# Mutations of an antibody Fv against Leptospira ferredoxin

Target, ferredoxin from Leptospira: MSDERLFPKTIDEVILEKVRFFFLPDRTAAFVKNLVEGKVSERSLICCNSGCDVCNETIYNCYVAVKKELEKT

Starting Fv, numbered sequentially along each chain: VH: EVQLVESGGGLVQPGGSLRLSCAASGFTDEFSGDHWVRQAPGKGLEWVARIDTDFGIINYADSVKGRFTISADTSKNTAYLQMNSLRAEDTAVYYCARRVLSDDLGVDEYWGQGTLVTVSS VL: DIQMTQSPSSLSASVGDRVTITCRASQDILDILAWYQQKPGKAPKLLIYSDGTLESGVPSRFSGSGSGTDFTLTISSLQPEDFATYYCQQIFSSSYTFGQGTKVEIK

Predicted complex (target, then binder):
């Protein structure tokens, strides 16, 4: 009933959509995909220069948005 | 026609509160990320806060953390900025901006015309 | 917060001139930056985001370049409607810091 789309979005489509929404370069999509698929650790987004915090928060937010969208399916 | 309209600005004393609204109209089926940006008279732009309810993202500038709260009512297509413990340095024109995904996977960004907040004794 | 320093603070140029505005970040921002135009009494308008992507409807005379900490907005042939103040904004961190602005005046 609620599936009104003819085809579900692919993981690549979801990633590119969020990458663009967050003003990230398209080349970032591969890195975000590696994060989503677990090939790169989330810890790679944490910097310990002055404490341990997320250092590229825009990429982190994009990654979170992708995960959240994929969890809806 | 797509439009964002800010409201709720005015004159308030230091320590007071105001609630700003950003009402959107003419937007259809889109995901949105709403931002507040302020500009003190004769000064440059300063980002204040963002909200994206679809993804659970809320961020604040350090200068307003703990004093300002951003929220949204998606059923009314309206974002809000609750401003408490206002200070003279919060005096500015407050703009809201909305980022949406366009039909061709581009990004469009829309701005309101701003609402003036004056914090003065 | 990441500080964004623009130069020059203002400039004057003639119609047809090539205009260059620079923006320097206090740390590497991985080319995650936007450029805005603001005319007097108006809201800002997004020109360029990401690594030089033009927003829809922005004339091709505008371009963005740079990497690391040093970024440039170029107007290849200045037009009368380009009189405005230009801002860079880092969007790498969630503080989304703007530069202080560059006012472009047309002679």

All structures and effects on binding described here were computational predictions, and none was measured.

## Heavy L101Y, light S50K and S95L

Heavy L101Y with light S50K and S95L was predicted to weaken binding relative to the starting Fv, the first working design. Heavy Leu101 had rested against target Glu17, while light Ser50 had grazed target Phe23, Leu24 and Pro25, and light Ser95 target Glu57. The mutant could not be placed reliably, so its contacts were unknown.

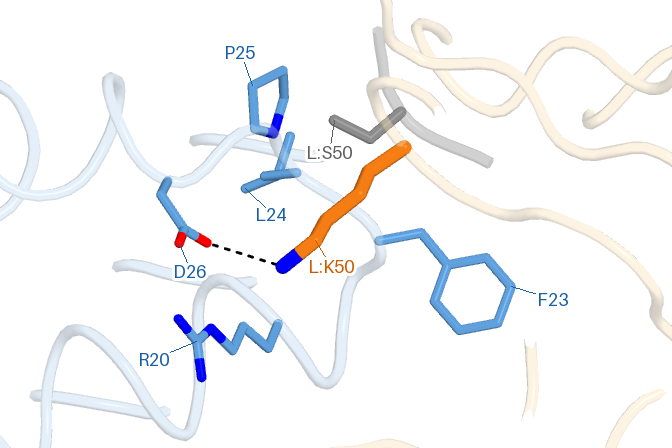
Light S50K near target Phe23, Leu24 and Pro25, with the old side chain gray, the new one orange and target residues blue. Here and below, any dashes link polar atoms that lie close in one sampled model; the text goes by what most predictions agree on, which may be fewer bonds.

## Heavy I57P, light I32R

With heavy I57P and light I32R, predicted affinity was lower. Heavy Ile57 had contacted target Phe22 and Asn61, and light Ile32 target Leu24. No dependable complex emerged, but proline may have distorted heavy CDR2, and charged arginine may have suited a leucine neighbour poorly.

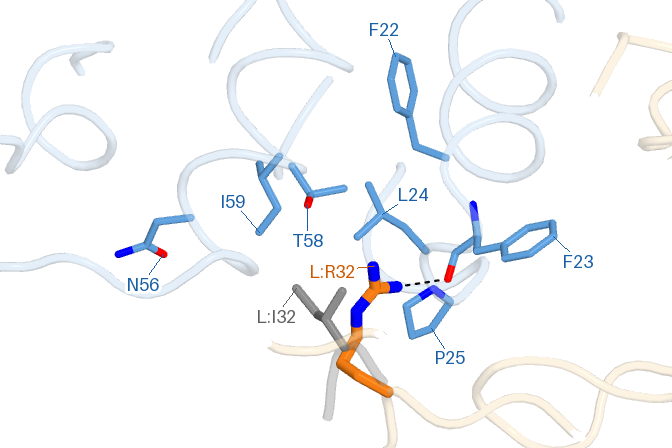
Light I32R near target Leu24, Pro25 and Asn56.

## Light D31Y and S50Y

Light D31Y and S50Y together underperformed in silico. The first removed the carboxylate that had formed a salt bridge with target Arg27, and the second added bulk where serine had skimmed the target loop. Either could have mattered, as the mutant's placement was uncertain.

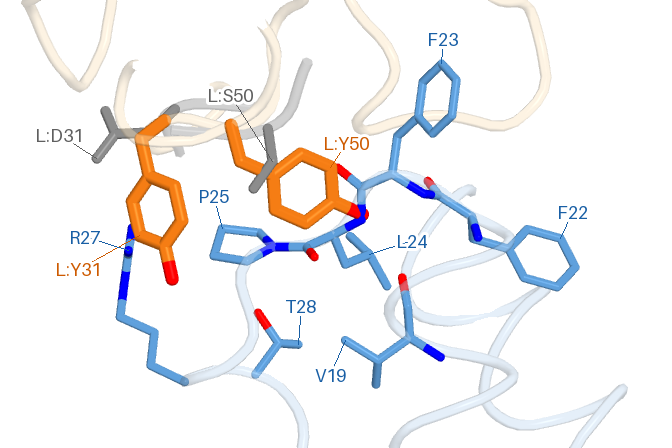
Light S50Y and D31Y laid onto the working design's pose, near target Phe23, Leu24, Pro25 and Arg27.

## Light S50L and S93F

Light S50L with S93F gave a predicted loss. Both serines had made only glancing contacts, light Ser93 with target Glu57 and Thr58. Larger hydrophobic groups might have filled these margins, but the model settled on no clear binding mode.

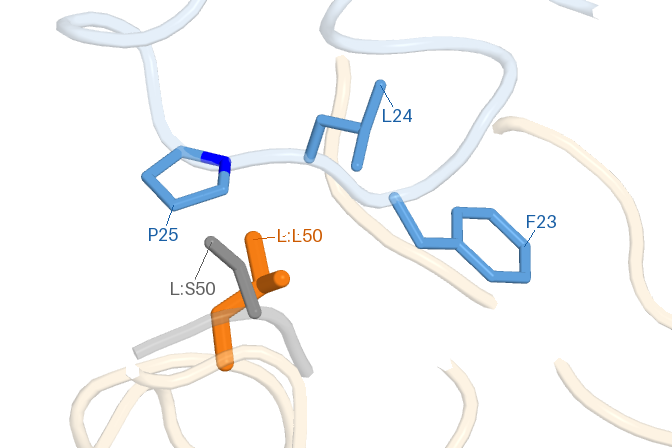
Light S50L beside target Phe23, Leu24 and Pro25.

## Heavy L105W, light S50W

Heavy L105W with light S50W was predicted to be harmful. Heavy Leu105 had lain against target Arg20 and hydrogen-bonded to it through its own backbone. One or both indoles may have been too large, although no trustworthy structure was available to check this.

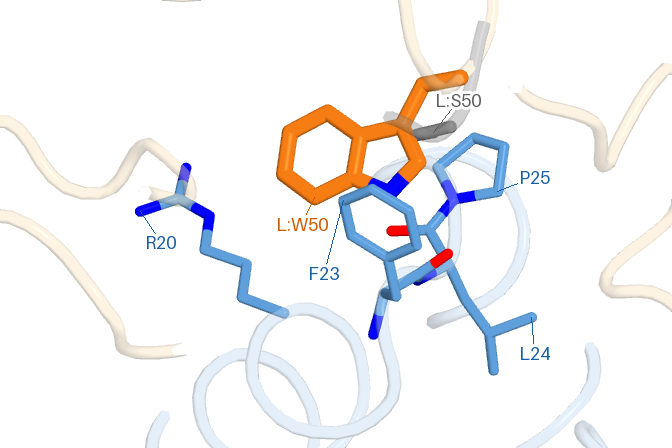
Light S50W near target Arg20, Phe23, Leu24 and Pro25.

## Heavy R99I, light S50W

Pairing heavy R99I with light S50W lowered predicted affinity. Heavy Arg99 had pressed against target Phe21 and Phe23 and hydrogen-bonded to the Phe21 backbone, a bond that an isoleucine side chain cannot make. The new geometry was unresolved, and neither mutation was isolated.

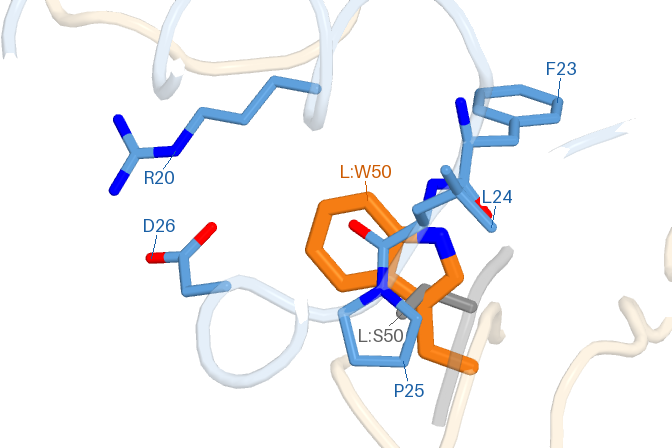
Light S50W near target Arg20 and Phe23 to Asp26.

## Heavy F55Q and V107F, light S93Y

Heavy F55Q and V107F with light S93Y left predicted affinity about unchanged, and were not kept. Heavy Phe55 had contacted target Lys18 and Ala65, and heavy Val107 target Arg20 and Phe23. Because the mutant's placement was doubtful, contacts could not explain this apparent tolerance.

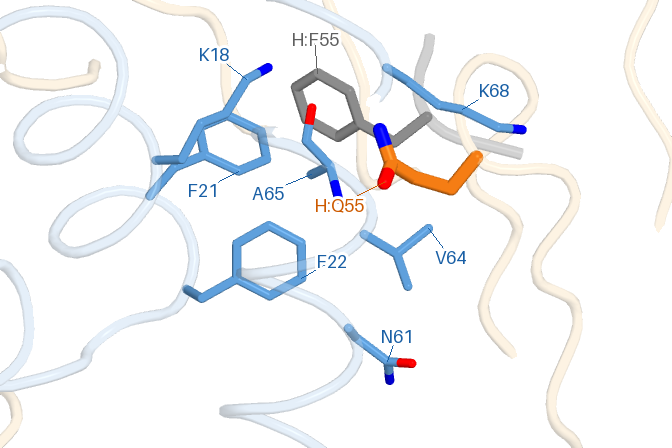
Heavy F55Q near target Lys18, Phe21, Phe22 and Ala65.

## Heavy L105F, light D51A and I91D

Heavy L105F with light D51A and I91D was predicted to weaken binding. Light Asp51 had touched target Pro25 and formed a salt bridge with Arg27. Light Ile91 had leaned on target Phe23, its backbone hydrogen-bonding to Thr58. Losing the bridge or putting a charge beside a phenyl ring may have been costly, but the modelled complex was unreliable.

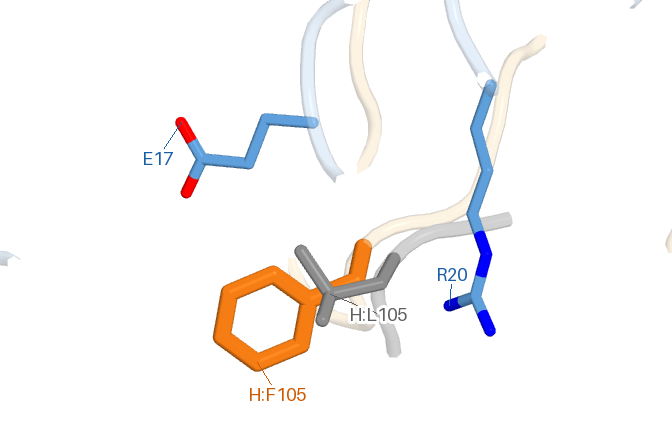
Heavy L105F beside target Glu17 and Arg20.

## Heavy F55W and L105F

Heavy F55W with L105F produced a large predicted gain and became the working design. Heavy Trp55 kept the contacts with target Lys18 and Ala65, reached Phe21, Phe22, Lys68 and Glu69, and hydrogen-bonded to Glu69. An indole offers both a broad nonpolar face and an NH donor, which plausibly suited this mixed surface.

Heavy Phe105 retained the interactions with target Arg20 and extended along the helix to Glu13 and Glu17. Heavy Asn59 also gained a hydrogen bond to target Asn61. The contributions of the two mutations could not be separated.

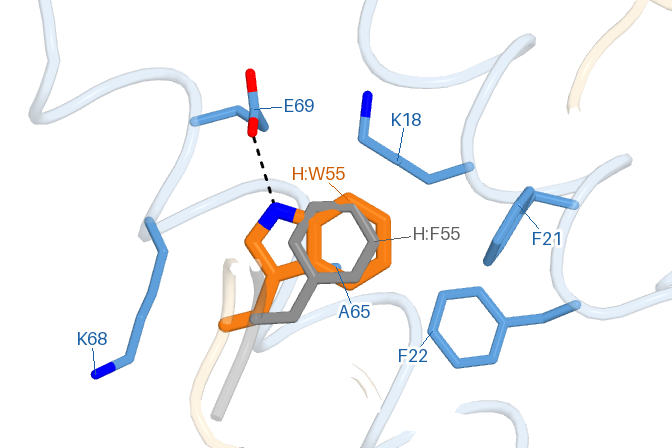
Heavy F55W among target Lys18, Phe21, Phe22, Ala65, Lys68 and Glu69.

## Heavy G33P, light D31S

After heavy G33P and light D31S, predicted affinity was much lower. Heavy Pro33 lost glycine's faint contact with target Phe21, and light Ser31 only brushed target Arg27, without a salt bridge. Heavy Phe31 left target Lys18 and Phe21, suggesting that proline had reshaped heavy CDR1. New contacts from heavy Leu101 to target Phe21 and the light Leu30 backbone to target Arg27 apparently did not compensate.

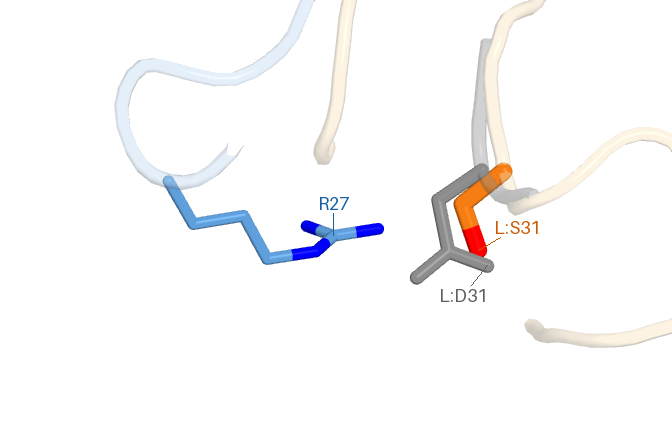
Light D31S beside target Arg27.

## Heavy R50Y and R99K

The heavy R50Y and R99K mutant underperformed in silico. Heavy Lys99 preserved arginine's contacts with target Phe21 and Phe23, and heavy position 50 remained peripheral. The cost may have arisen elsewhere: hydrogen bonds from heavy Trp55 to target Glu69 and heavy Asn59 to target Asn61 disappeared, as did the contact of light Ala34 with target Phe23.

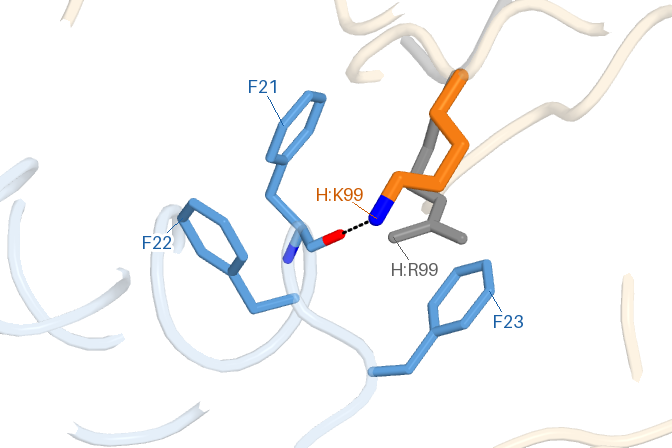
Heavy R99K beside target Phe21, Phe22 and Phe23.

## Heavy I57H and F105R

Heavy I57H with F105R was predicted to be harmful. Heavy His57 stayed against target Asn61 and Val64 but lost Phe22. Heavy Arg105 kept only the backbone hydrogen bond to target Arg20, forming no salt bridge with nearby Glu13 or Glu17. Heavy Asp54 paired with target Lys72 but approached the like-charged Glu69, and heavy Trp55 and Asn59 lost their hydrogen bonds. Reduced nonpolar packing probably contributed.

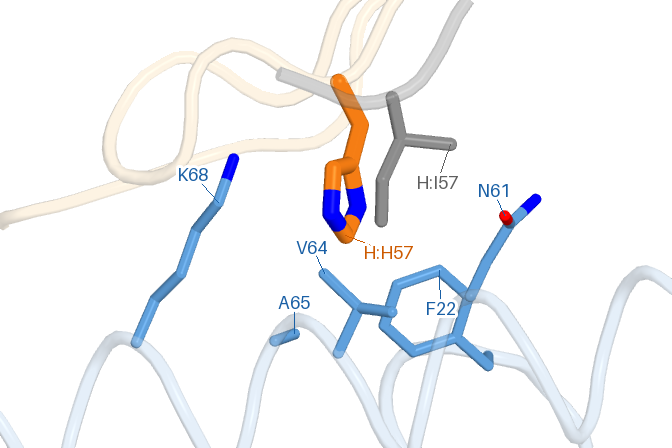
Heavy I57H near target Phe22, Asn61 and Val64.

## Heavy R99S, light D31N and I32Y

Heavy R99S with light D31N and I32Y gave a large predicted loss. These mutations removed the long side chain beside target Phe21 and Phe23, neutralized a partner of target Arg27 and added bulk beside target Leu24. Without a credible complex, the cause remained open.

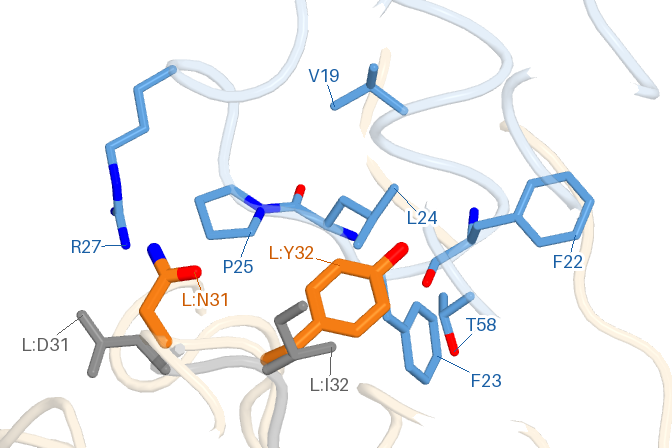
Light I32Y and D31N laid onto the working design's pose, near target Leu24, Pro25 and Arg27.

## Heavy F31S, G33S and F105L

Heavy F31S, G33S and F105L were together predicted to strengthen binding, and were carried forward. Heavy Ser31 gave up phenylalanine's packing against target Lys18 and Phe21, but heavy Ser33, Leu101 and Val107 all closed onto target Phe21. Heavy Leu105 contacted target Leu16, Glu17 and Arg20, releasing Glu13. A closer fit around target Phe21 may have outweighed these losses and that of a backbone hydrogen bond between light Phe92 and target Glu57.

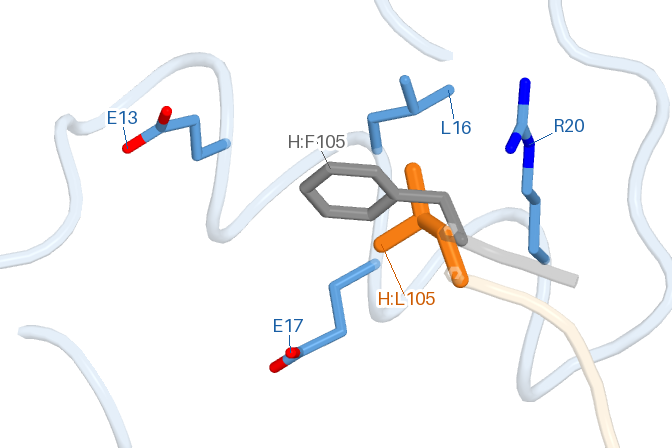
Heavy F105L near target Glu13, Leu16, Glu17 and Arg20.

## Heavy L105F, light S93V

Heavy L105F with light S93V outperformed the working design in silico and replaced it. Heavy Phe105 spanned target Glu13, Leu16, Glu17 and Arg20, although the backbone hydrogen bond was lost. Light Val93 settled against target Glu57, which serine had only grazed, and that glutamate gained packing from heavy Asn59 and a hydrogen bond from light Ser94. Since predicted gains had accompanied both directions of the heavy 105 exchange, phenylalanine could not be credited alone.

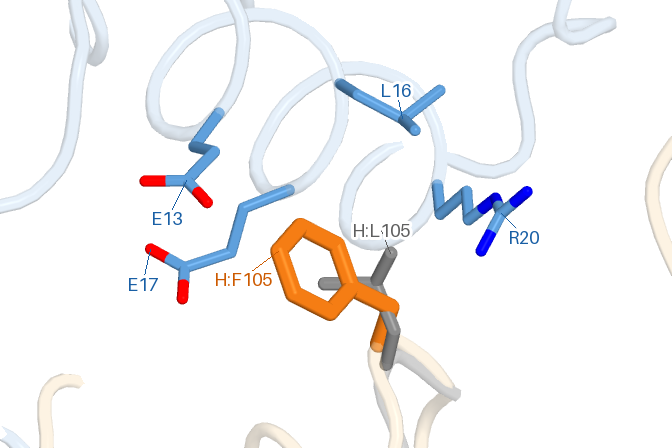
Heavy L105F near target Glu13, Leu16, Glu17 and Arg20.

## Heavy W55S, light I32F

Heavy W55S with light I32F was predicted to weaken binding greatly. In place of the indole's broad footprint, heavy Ser55 offered only contact with target Ala65 and a backbone hydrogen bond to Lys68. Light Phe32 reached beyond target Leu24 to Pro25, Asn56 and Ile59, but light Ser50 lost a hydrogen bond to the target Leu24 backbone, and light Ala34 left target Phe23. Removing the indole was a likely cause, though crowding in the light chain could have contributed.

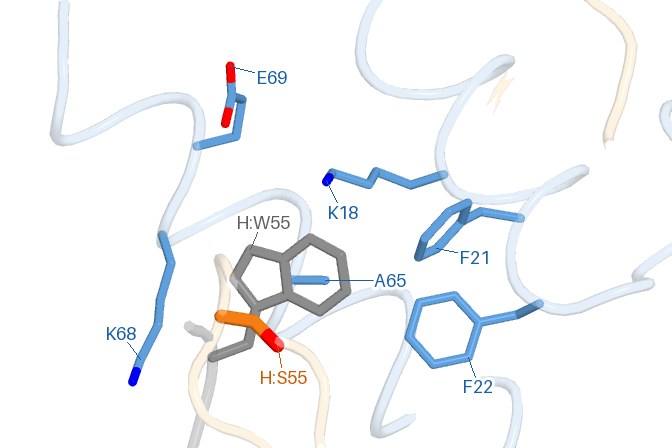
Heavy W55S among target Lys18, Phe21, Phe22, Ala65, Lys68 and Glu69.

## Heavy S31T and R99K, light V93P

With heavy S31T and R99K and light V93P, predicted affinity fell sharply. Heavy Ser31 had been peripheral, whereas heavy Arg99 had contacted target Phe21 and Phe23, and light Val93 target Glu57. Proline may have disturbed the light CDR3 backbone that bonded to target Glu57 and Thr58, but the mutant could not be positioned with confidence.

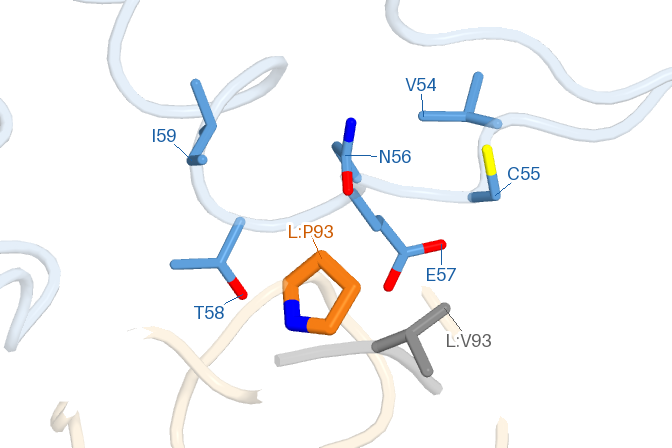
Light V93P laid onto the working design's pose, near target Val54 to Ile59.

## Final design and target preferences

The best design carried heavy F31S, G33S, F55W and L105F with light S93V, and its predicted affinity was far higher than that of the starting Fv.

Final Fv: VH: EVQLVESGGGLVQPGGSLRLSCAASGFTDESSSDHWVRQAPGKGLEWVARIDTDWGIINYADSVKGRFTISADTSKNTAYLQMNSLRAEDTAVYYCARRVLSDDFGVDEYWGQGTLVTVSS VL: DIQMTQSPSSLSASVGDRVTITCRASQDILDILAWYQQKPGKAPKLLIYSDGTLESGVPSRFSGSGSGTDFTLTISSLQPEDFATYYCQQIFVSSYTFGQGTKVEIK

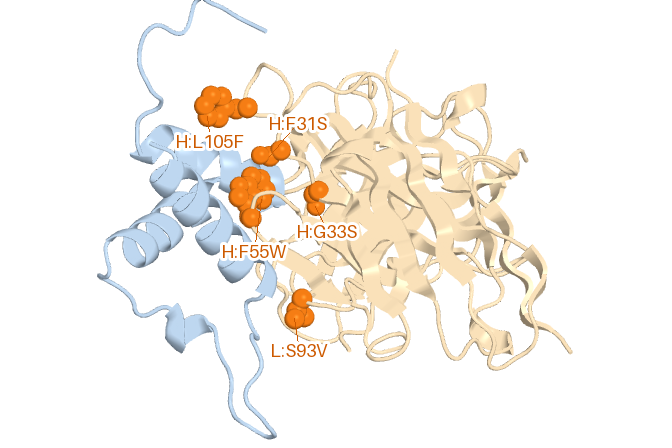
The final complex, with the target pale blue, the binder pale orange and side chains that differ from the start as orange spheres.

The predictions favored enclosing target Phe21 to Leu24, using tryptophan at heavy 55, aliphatic side chains at heavy 57, 101 and 107 and light 32 and 91, and support from heavy Ser33 and Arg99 and light Ala34, Leu46 and Tyr49. Phenylalanine or leucine at heavy 105 suited the helix around target Arg20. At the polar edges, they favored aspartates at light 31 and 51 facing target Arg27, valine at light 93 against target Glu57, and hydrogen bonds from light CDR3 to target Glu57 and Thr58 and from heavy Asn59 to target Glu57 and Asn61.

They disfavored mutants that enlarged light Ser50, replaced heavy Arg99 or light Ile32, removed either aspartate, shrank heavy Trp55 to serine, put charges at nonpolar contacts or introduced proline into the binding loops. Every mutant combined several mutations, so these preferences for single positions remained inferences.